# Reshaping a minibinder against a ferredoxin-type protein

An isoleucine in a helix of the target meets side chains from two different helices of our 89-residue minibinder. That target is a 4Fe-4S ferredoxin-type domain-containing protein from Bacillota, possibly just one domain of it. Every structure and binding effect here is predicted by computation, not measured.

The target: MKQIMVHLEKCNGCMTCTLACAAAHSLSGTITGAMAEGVKPRLWVEAVKGRPVPLLCRHCEEPACVEACMAGAMQKDPVTGNVSNEGNEQTCVGCWMCIMACPYGAIIQSEGVGGQPRVALKCDLCRDREVPACVASCPTRALEFVEVDDFAGKKRKEAARPIAEAV

The starting binder: VRHRYDFEVSARFLRQMVREAIEAYRDGNVEVARELLRHILMRFDAIVRRGNPEDRAMLAHMLEMLQHAFGDTGDPEIQRILRRLERLV

Predicted structure:
């Protein structure tokens, strides 16, 4: 199962990923259209000790948000690993238990635009896309959509390169 | 080549940002245009830091589009953003 993995050292804080995410989840498919529609991004970049840190849902193996959701709306897809409250038989009732339970702050309220009731909103891995919009838009490749063990392998190869080049 | 794929996808989104900023300005949505231009500036900086000569040529073309669309603006922030973009390229 692939996850959105972060190379913290490569992020420059440009915020493009949040614009791309909002556009990808808008009716219009555009950045300005997403603004007019009130579409919120489903990932964030926070400044921590002067460094940008992308923060997003990790689609956990044992998701606290699923355990906290008493309505049964939040579920983990056993095939894709996607954790979502969208497209399931049970619907979100807006109790916010999943927001309180997420250790990464990766779940927010929807906008409630047009009189629609607010529900929990979170990353859905852009299931209609081959590559998540945030990953595709990243100019520094700080975000990748890969298997977790493949990411670990890439980190080892990057760590080994300066050693090999010194020989 | 993996880096070629990333370049083409990244260039497409930058072109979208540029097009949308220009369209917002033409529609009288100056505040939206300014917000997009601030993001465009940060994205230019990120791309320049990669140090790829092909990126520089693409950025120069995007800057020419922005200069054409915003060159006569009276907006001091847009003028400042354009000058900063010029220094990056």
């Amino acid at each position: 199962m692939k996850q959105i993995m972060v190379h913290l050292e490569k992020c420059n804080g440009c915020m493009t990923c949040t614009l791309a995410c909002a556009a990808a989840h808008s009716l219009s498919g555009t950045i300005t259209g997403a603004m007019a529609e009130g579409v919120k991004p489903r990932l964030w970049v926070e400044a921590v000790k002067g460094r940008p840190v992308p923060l997003l849902c990790r689609h956990c193996e044992e998701p606290a948000c699923v355990e906290a959701c008493m309505a049964g709306a939040m579920q983990k897809d056993p095939v894709t690993g996607n954790v979502s409250n969208e497209g399931n038989e049970q619907t979100c009732v807006g109790c916010w238990m999943c927001i309180m339970a997420c250790p990464y702050g990766a779940i927010i309220q929807s906008e409630g635009v047009g009189g629609q009731p607010r529900v929990a909103l979170k990353c859905d891995l852009c299931r209609d896309r081959e590559v998540p919009a945030c990953v595709a838009s990243c100019p520094t490749r700080a975000l990748e959509f890969v298997e977790v063990d493949d990411f670990a392998g890439k980190k080892r190869k990057e760590a080994a390169r300066p050693i090999a080049e010194a020989v | 080549v993996r880096h070629r794929y990333d370049f083409e996808v990244s260039a497409r989104f930058l072109r979208q940002m540029v097009r949308e900023a220009i369209e917002a300005y033409r529609d009288g949505n100056v505040e939206v245009a300014r917000e997009l231009l601030r993001h465009i500036l940060m994205r230019f900086d990120a791309i320049v830091r990669r140090g790829n000569p092909e990126d520089r040529a693409m950025l120069a073309h995007m800057l020419e589009m922005l200069q054409h669309a915003f060159g006569d603006t009276g907006d001091p922030e847009i003028q400042r953003i354009l000058r900063r973009l010029e220094r990056l390229v």

The isoleucine is target I31, and it touches binder F13, M17 and E20 on helix 1 and L36 on helix 2. Each round makes replacements in the current lead, initially the starting binder.

## E20→D, D45→R and I47→V

Where does this variant stand against the current lead in predicted binding? Far behind.

Binder E20 lies against target T30 and I31, hydrogen bonding to the I31 backbone and to T32. Aspartate keeps the charge but may be too short to reach. On helix 2, binder D45 and I47 only graze target N12 and P139, respectively. The variant cannot be placed reliably, and the cause could be any of its replacements.

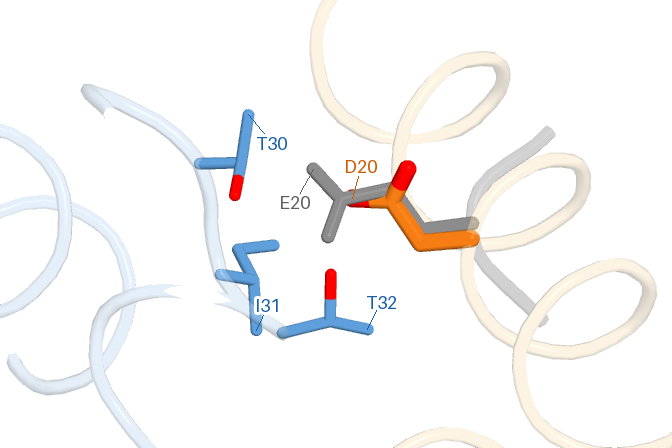
Binder E20→D beside target T30, I31 and T32, with the old side chain gray, the new one orange and target residues blue. Only one of the repeated predictions is pictured each time, with dashes for its possible hydrogen bonds; only those that persist from model to model count as bonds in the text.

## Q16→S, H39→V and A46→L

True or false: these replacements are predicted to favor binding? False; they strongly disfavor it.

Binder Q16, on helix 1, brushes target G29 to I31. On helix 2, H39 rests on target L19 and A46 on target P139. Valine may fall short of L19, or leucine may crowd P139, but with no dependable model of the complex these remain guesses.

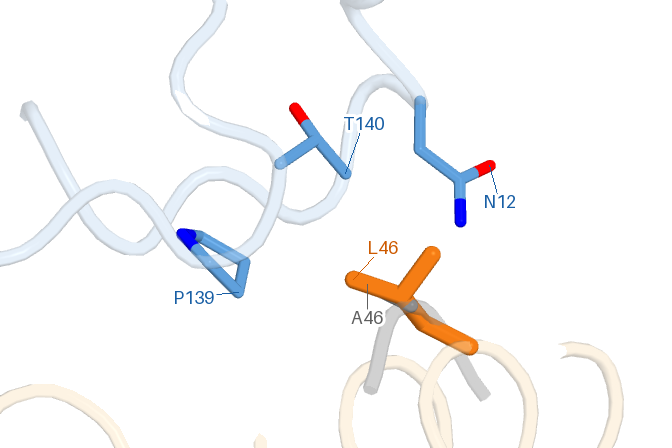
Binder A46→L near target N12, P139 and T140.

## H39→E

Is the predicted binding tighter, looser or the same? Looser.

The binder's histidine ring lies on target L19, whereas the glutamate variant has no trustworthy placement. A negative charge is presumably a poor partner for that nonpolar side chain.

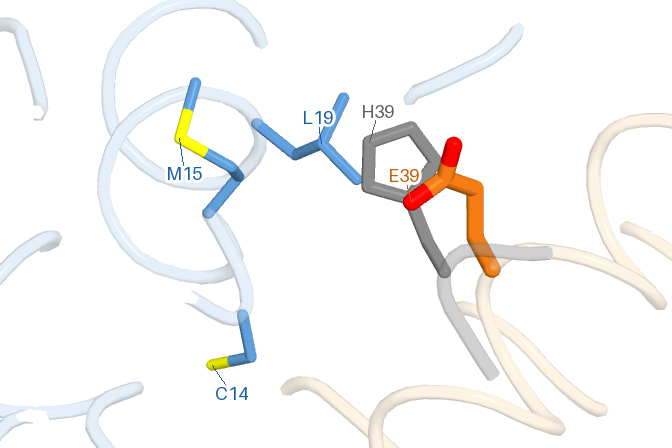
Binder H39→E near target C14, M15 and L19.

## S10→V, M17→F and L36→Y

How does this trio compare with the current lead? It is predicted to trail badly.

Binder S10, on helix 1, skims target A136 and P139, while M17 and L36 both press on target I31. Two rigid rings may be too bulky there, although the variant's position is too uncertain to tell. The starting binder stays.

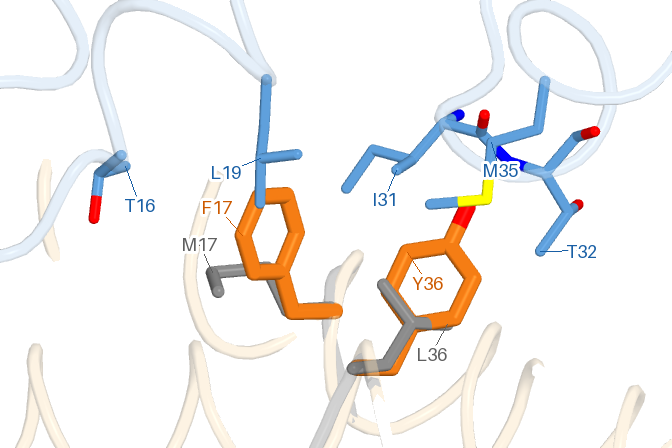
Binder L36→Y and M17→F, overlaid on the earlier design's pose, near target L19, I31 and M35.

## R2→Q and E20→Y

Is it true that this pair should help binding? No; the prediction is much worse.

Glutamine removes the positive charge of binder R2, a loop residue near the positive target R141 and K154, which sounds helpful. Tyrosine, however, is unlikely to reproduce the hydrogen bonds that binder E20 makes with target I31 and T32. No reliable complex emerges to test either idea.

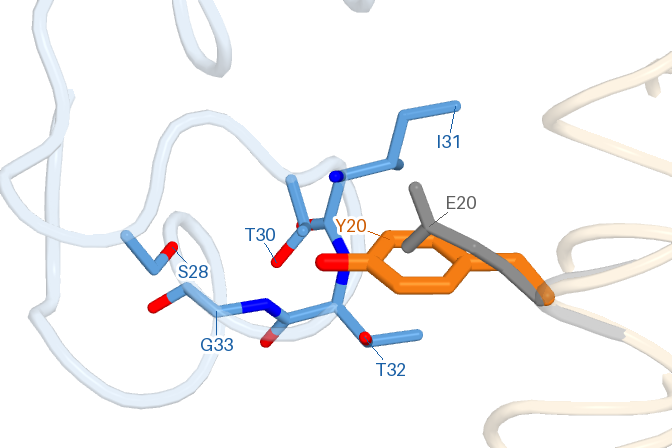
Binder E20→Y, overlaid on the earlier design's pose, near target T30, I31 and T32.

## Q16→M and A46→Y

What is the verdict on predicted binding? Far looser.

Methionine makes the marginal contact at binder position 16 nonpolar, and tyrosine puts a large ring where alanine meets target P139. Again the binder has no dependable placement. Crowding is plausible, but this round, like the one with A46→L, also changes position 16.

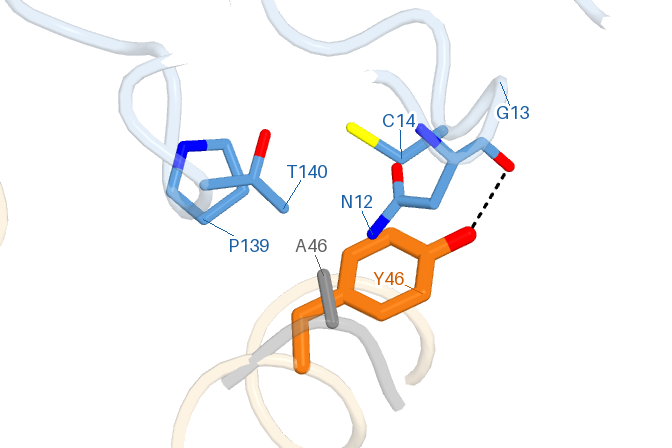
Binder A46→Y near target N12, C14 and P139.

## H39→Y

Where does this variant stand in predicted binding? Far ahead, and it becomes the current lead.

Histidine rests on target L19 alone; tyrosine spreads across target M15, T16 and L19. Binder M17 also gains target T16, while binder A46 loses target P139. The larger, uncharged ring probably covers this mostly nonpolar patch better, which also fits the setback with glutamate.

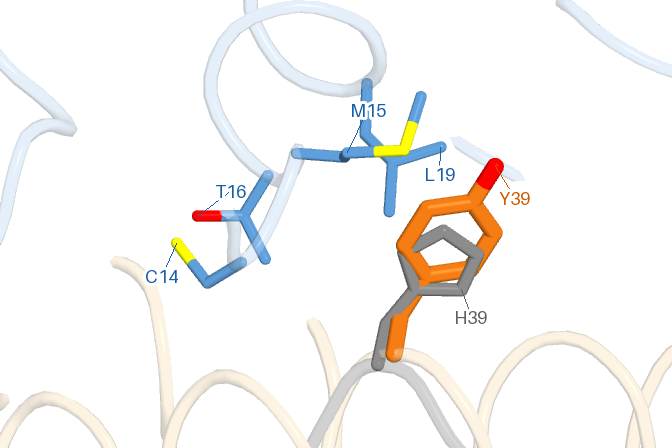
Binder H39→Y near target M15, T16 and L19.

## V9→P and Y39→H

True or false: this pair improves predicted binding? False; it weakens it.

Proline in binder helix 1 keeps valine's contact with target A136, but histidine retreats to target L19 alone. Binder S10 gains a backbone hydrogen bond to target A136 and A46 reaches target N12, while M17 loses its contact and R43 its hydrogen bond with target T16. Giving up tyrosine is the likely cost, though proline may also strain the helix. Y39 stays.

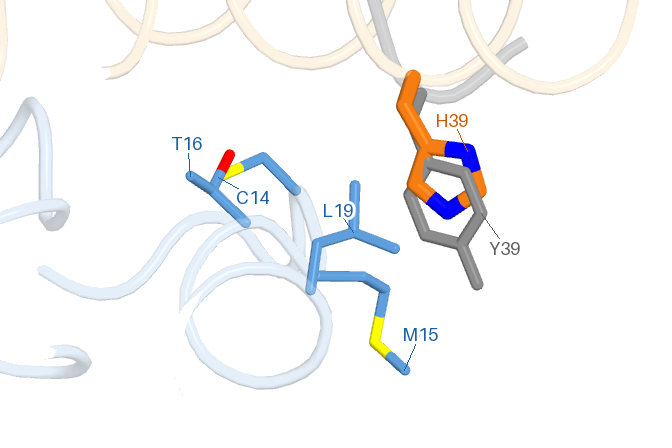
Binder Y39→H near target M15, T16 and L19.

## F7→N, V9→L and N52→D

Tighter, looser or unchanged? Predicted to be tighter, so all three are carried forward.

Leucine rests on target A136, as valine does. Binder positions 7, in helix 1, and 52, in a loop, have no steady target contact before or after. The gains appear elsewhere: binder S10 makes a backbone hydrogen bond to target A136, A46 meets target N12, and I47 settles on target P139. Leucine suits helices better than valine and may improve the seating, but its share is not isolated.

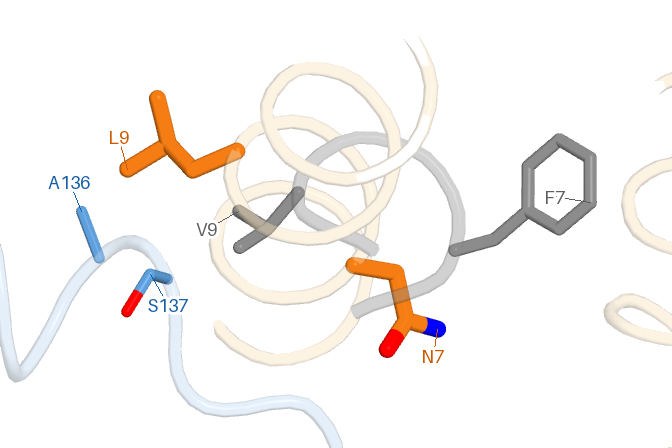
Binder V9→L and F7→N near target A136 and S137.

## F13→Y, R43→G and A46→Y

Ahead of the current lead, behind it or level? Far behind, by prediction.

Binder F13 nestles among target L19, A20, I31 and S137, where an added hydroxyl may not fit. On helix 2, R43 hydrogen bonds to target T16 and the S137 backbone, and A46 touches target N12. Glycine could loosen that helix and tyrosine could crowd the target, but no credible complex is available to separate these effects.

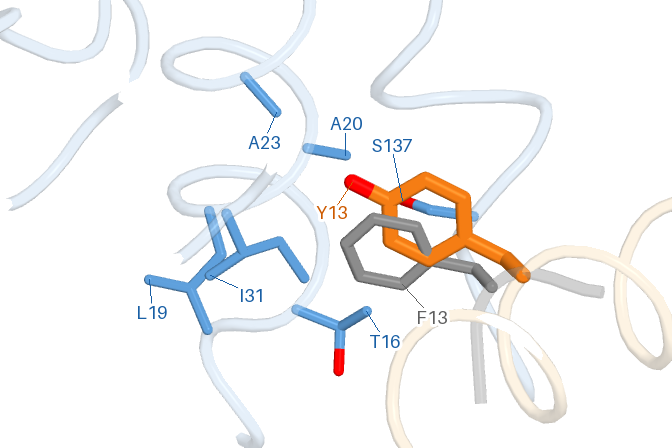
Binder F13→Y among target L19, A20, I31 and S137.

## E20→I and R50→Y

Would it be true to say this pair favors binding? No; it is predicted to do great harm.

Isoleucine cannot make the side-chain hydrogen bonds that binder E20 offers target I31 and T32. Tyrosine may also forfeit the hydrogen bond from binder R50, on helix 2, to the target P139 backbone, though it removes a like charge near target R141. The variant's placement is unresolved.

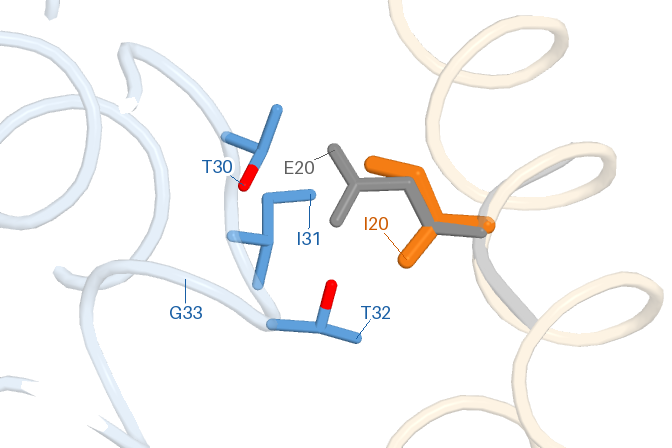
Binder E20→I, overlaid on the earlier design's pose, near target T30, I31 and T32.

## Q16→R, A46→G and R49→D

What verdict does the prediction give? Looser binding.

Binder R16 turns a glancing contact into a hydrogen bond with the target G29 backbone, and binder R50 no longer lies close to target R141. But on helix 2, G46 only grazes target N12, and D49 loses arginine's contact and hydrogen bond with that residue. The losses at N12 may outweigh the gains, and the current lead stays.

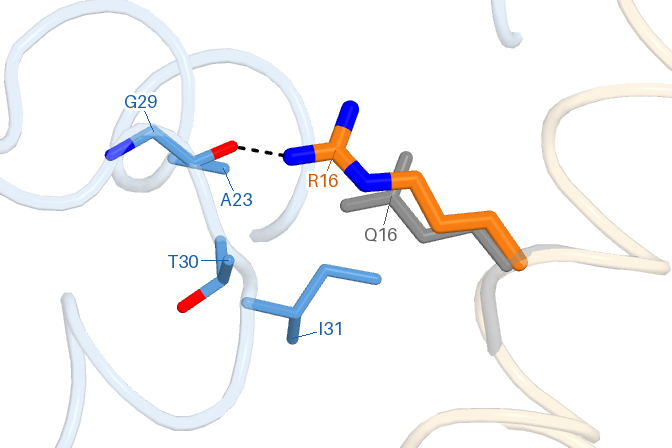
Binder Q16→R near target G29, T30 and I31.

## R43→A and T73→S

Where does this pair stand? Ahead in predicted binding, making it the current lead.

Binder R43 touches target T16 and P139 and hydrogen bonds to T16 and the S137 backbone; alanine merely brushes target C14 and T16. Binder loop position 73 has no steady target contact either way. Binder S10 gains target S137, while M17 loses target T16. These contacts do not explain the improvement. Perhaps confining a long, charged side chain costs more than its hydrogen bonds repay.

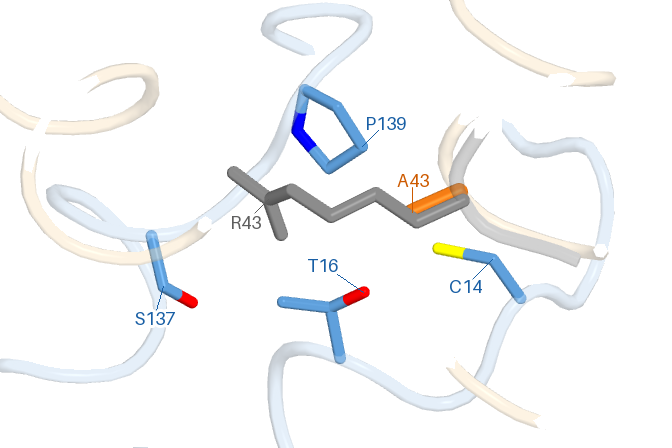
Binder R43→A near target C14, T16, S137 and P139.

## E20→I and R50→V

True or false: these replacements should strengthen binding? False; the prediction is far weaker.

Both nonpolar side chains give up hydrogen bonding, binder position 20 with target I31 and T32, and position 50 with the target P139 backbone. No reliable placement results. Every variant lacking E20 has fared this way, though each carries other replacements too.

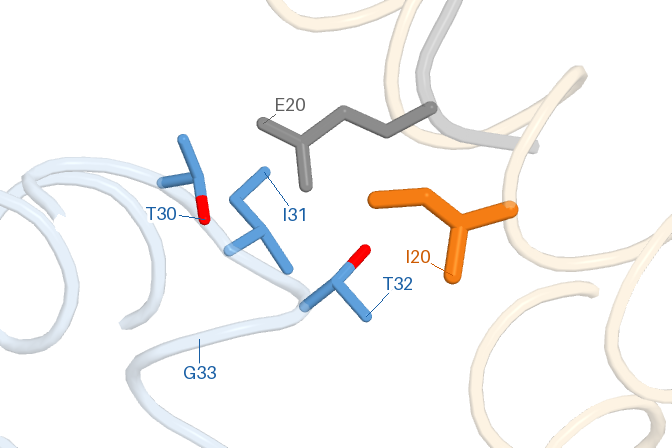
Binder E20→I near target T30, I31 and T32.

## M42→R, I47→F and I81→T

Tighter, looser or the same? About the same in predicted binding, so the current lead stays.

On binder helix 2, arginine keeps methionine's contact with target C14, and phenylalanine keeps isoleucine's with target P139. Position 81, on helix 4, has no steady target contact either way, and binder A46 trades target N12 for P139. The long arginine stem and the aromatic ring seem adequate substitutes.

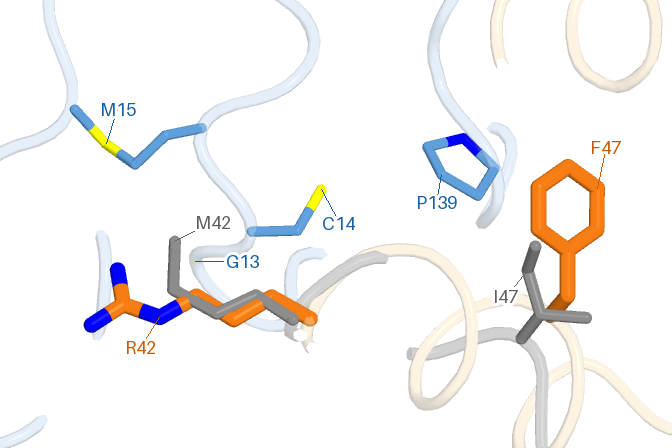
Binder M42→R and I47→F near target C14 and P139.

## The resulting design

The best design overall carries F7→N, V9→L, H39→Y, R43→A, N52→D and T73→S. It is predicted to bind far better than the start, with a confidently modelled interface in which binder N7 now hydrogen bonds to target R141.

Its sequence: VRHRYDNELSARFLRQMVREAIEAYRDGNVEVARELLRYILMAFDAIVRRGDPEDRAMLAHMLEMLQHAFGDSGDPEIQRILRRLERLV

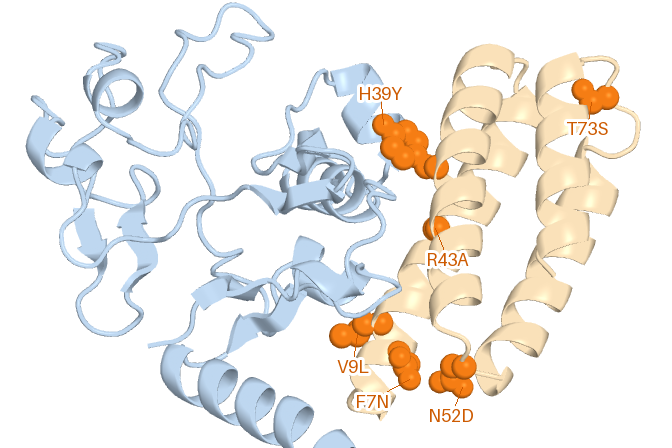
The final complex, with the target pale blue, the binder pale orange and side chains that differ from the start as orange spheres.

## What this target wants

The predictions favor nonpolar cover over target M15, L19, A20 and I31, supplied by binder F13, M17 and Y39. Tyrosine at position 39 has the clearest support, outperforming histidine, which in turn outperforms glutamate. Binder L9 rests on target A136, and positions 42 and 47 appear to accept more than one sizeable side chain against target C14 and P139.

With less certainty, since these replacements come in groups, the predictions favor keeping binder E20 for hydrogen bonds to target I31 and T32, R50 for the target P139 backbone, and alanine at 43 and 46. They argue against a negative charge at 39 and, tentatively, against bulk at 46, new rings around target I31, and glycine or proline in the contact helices.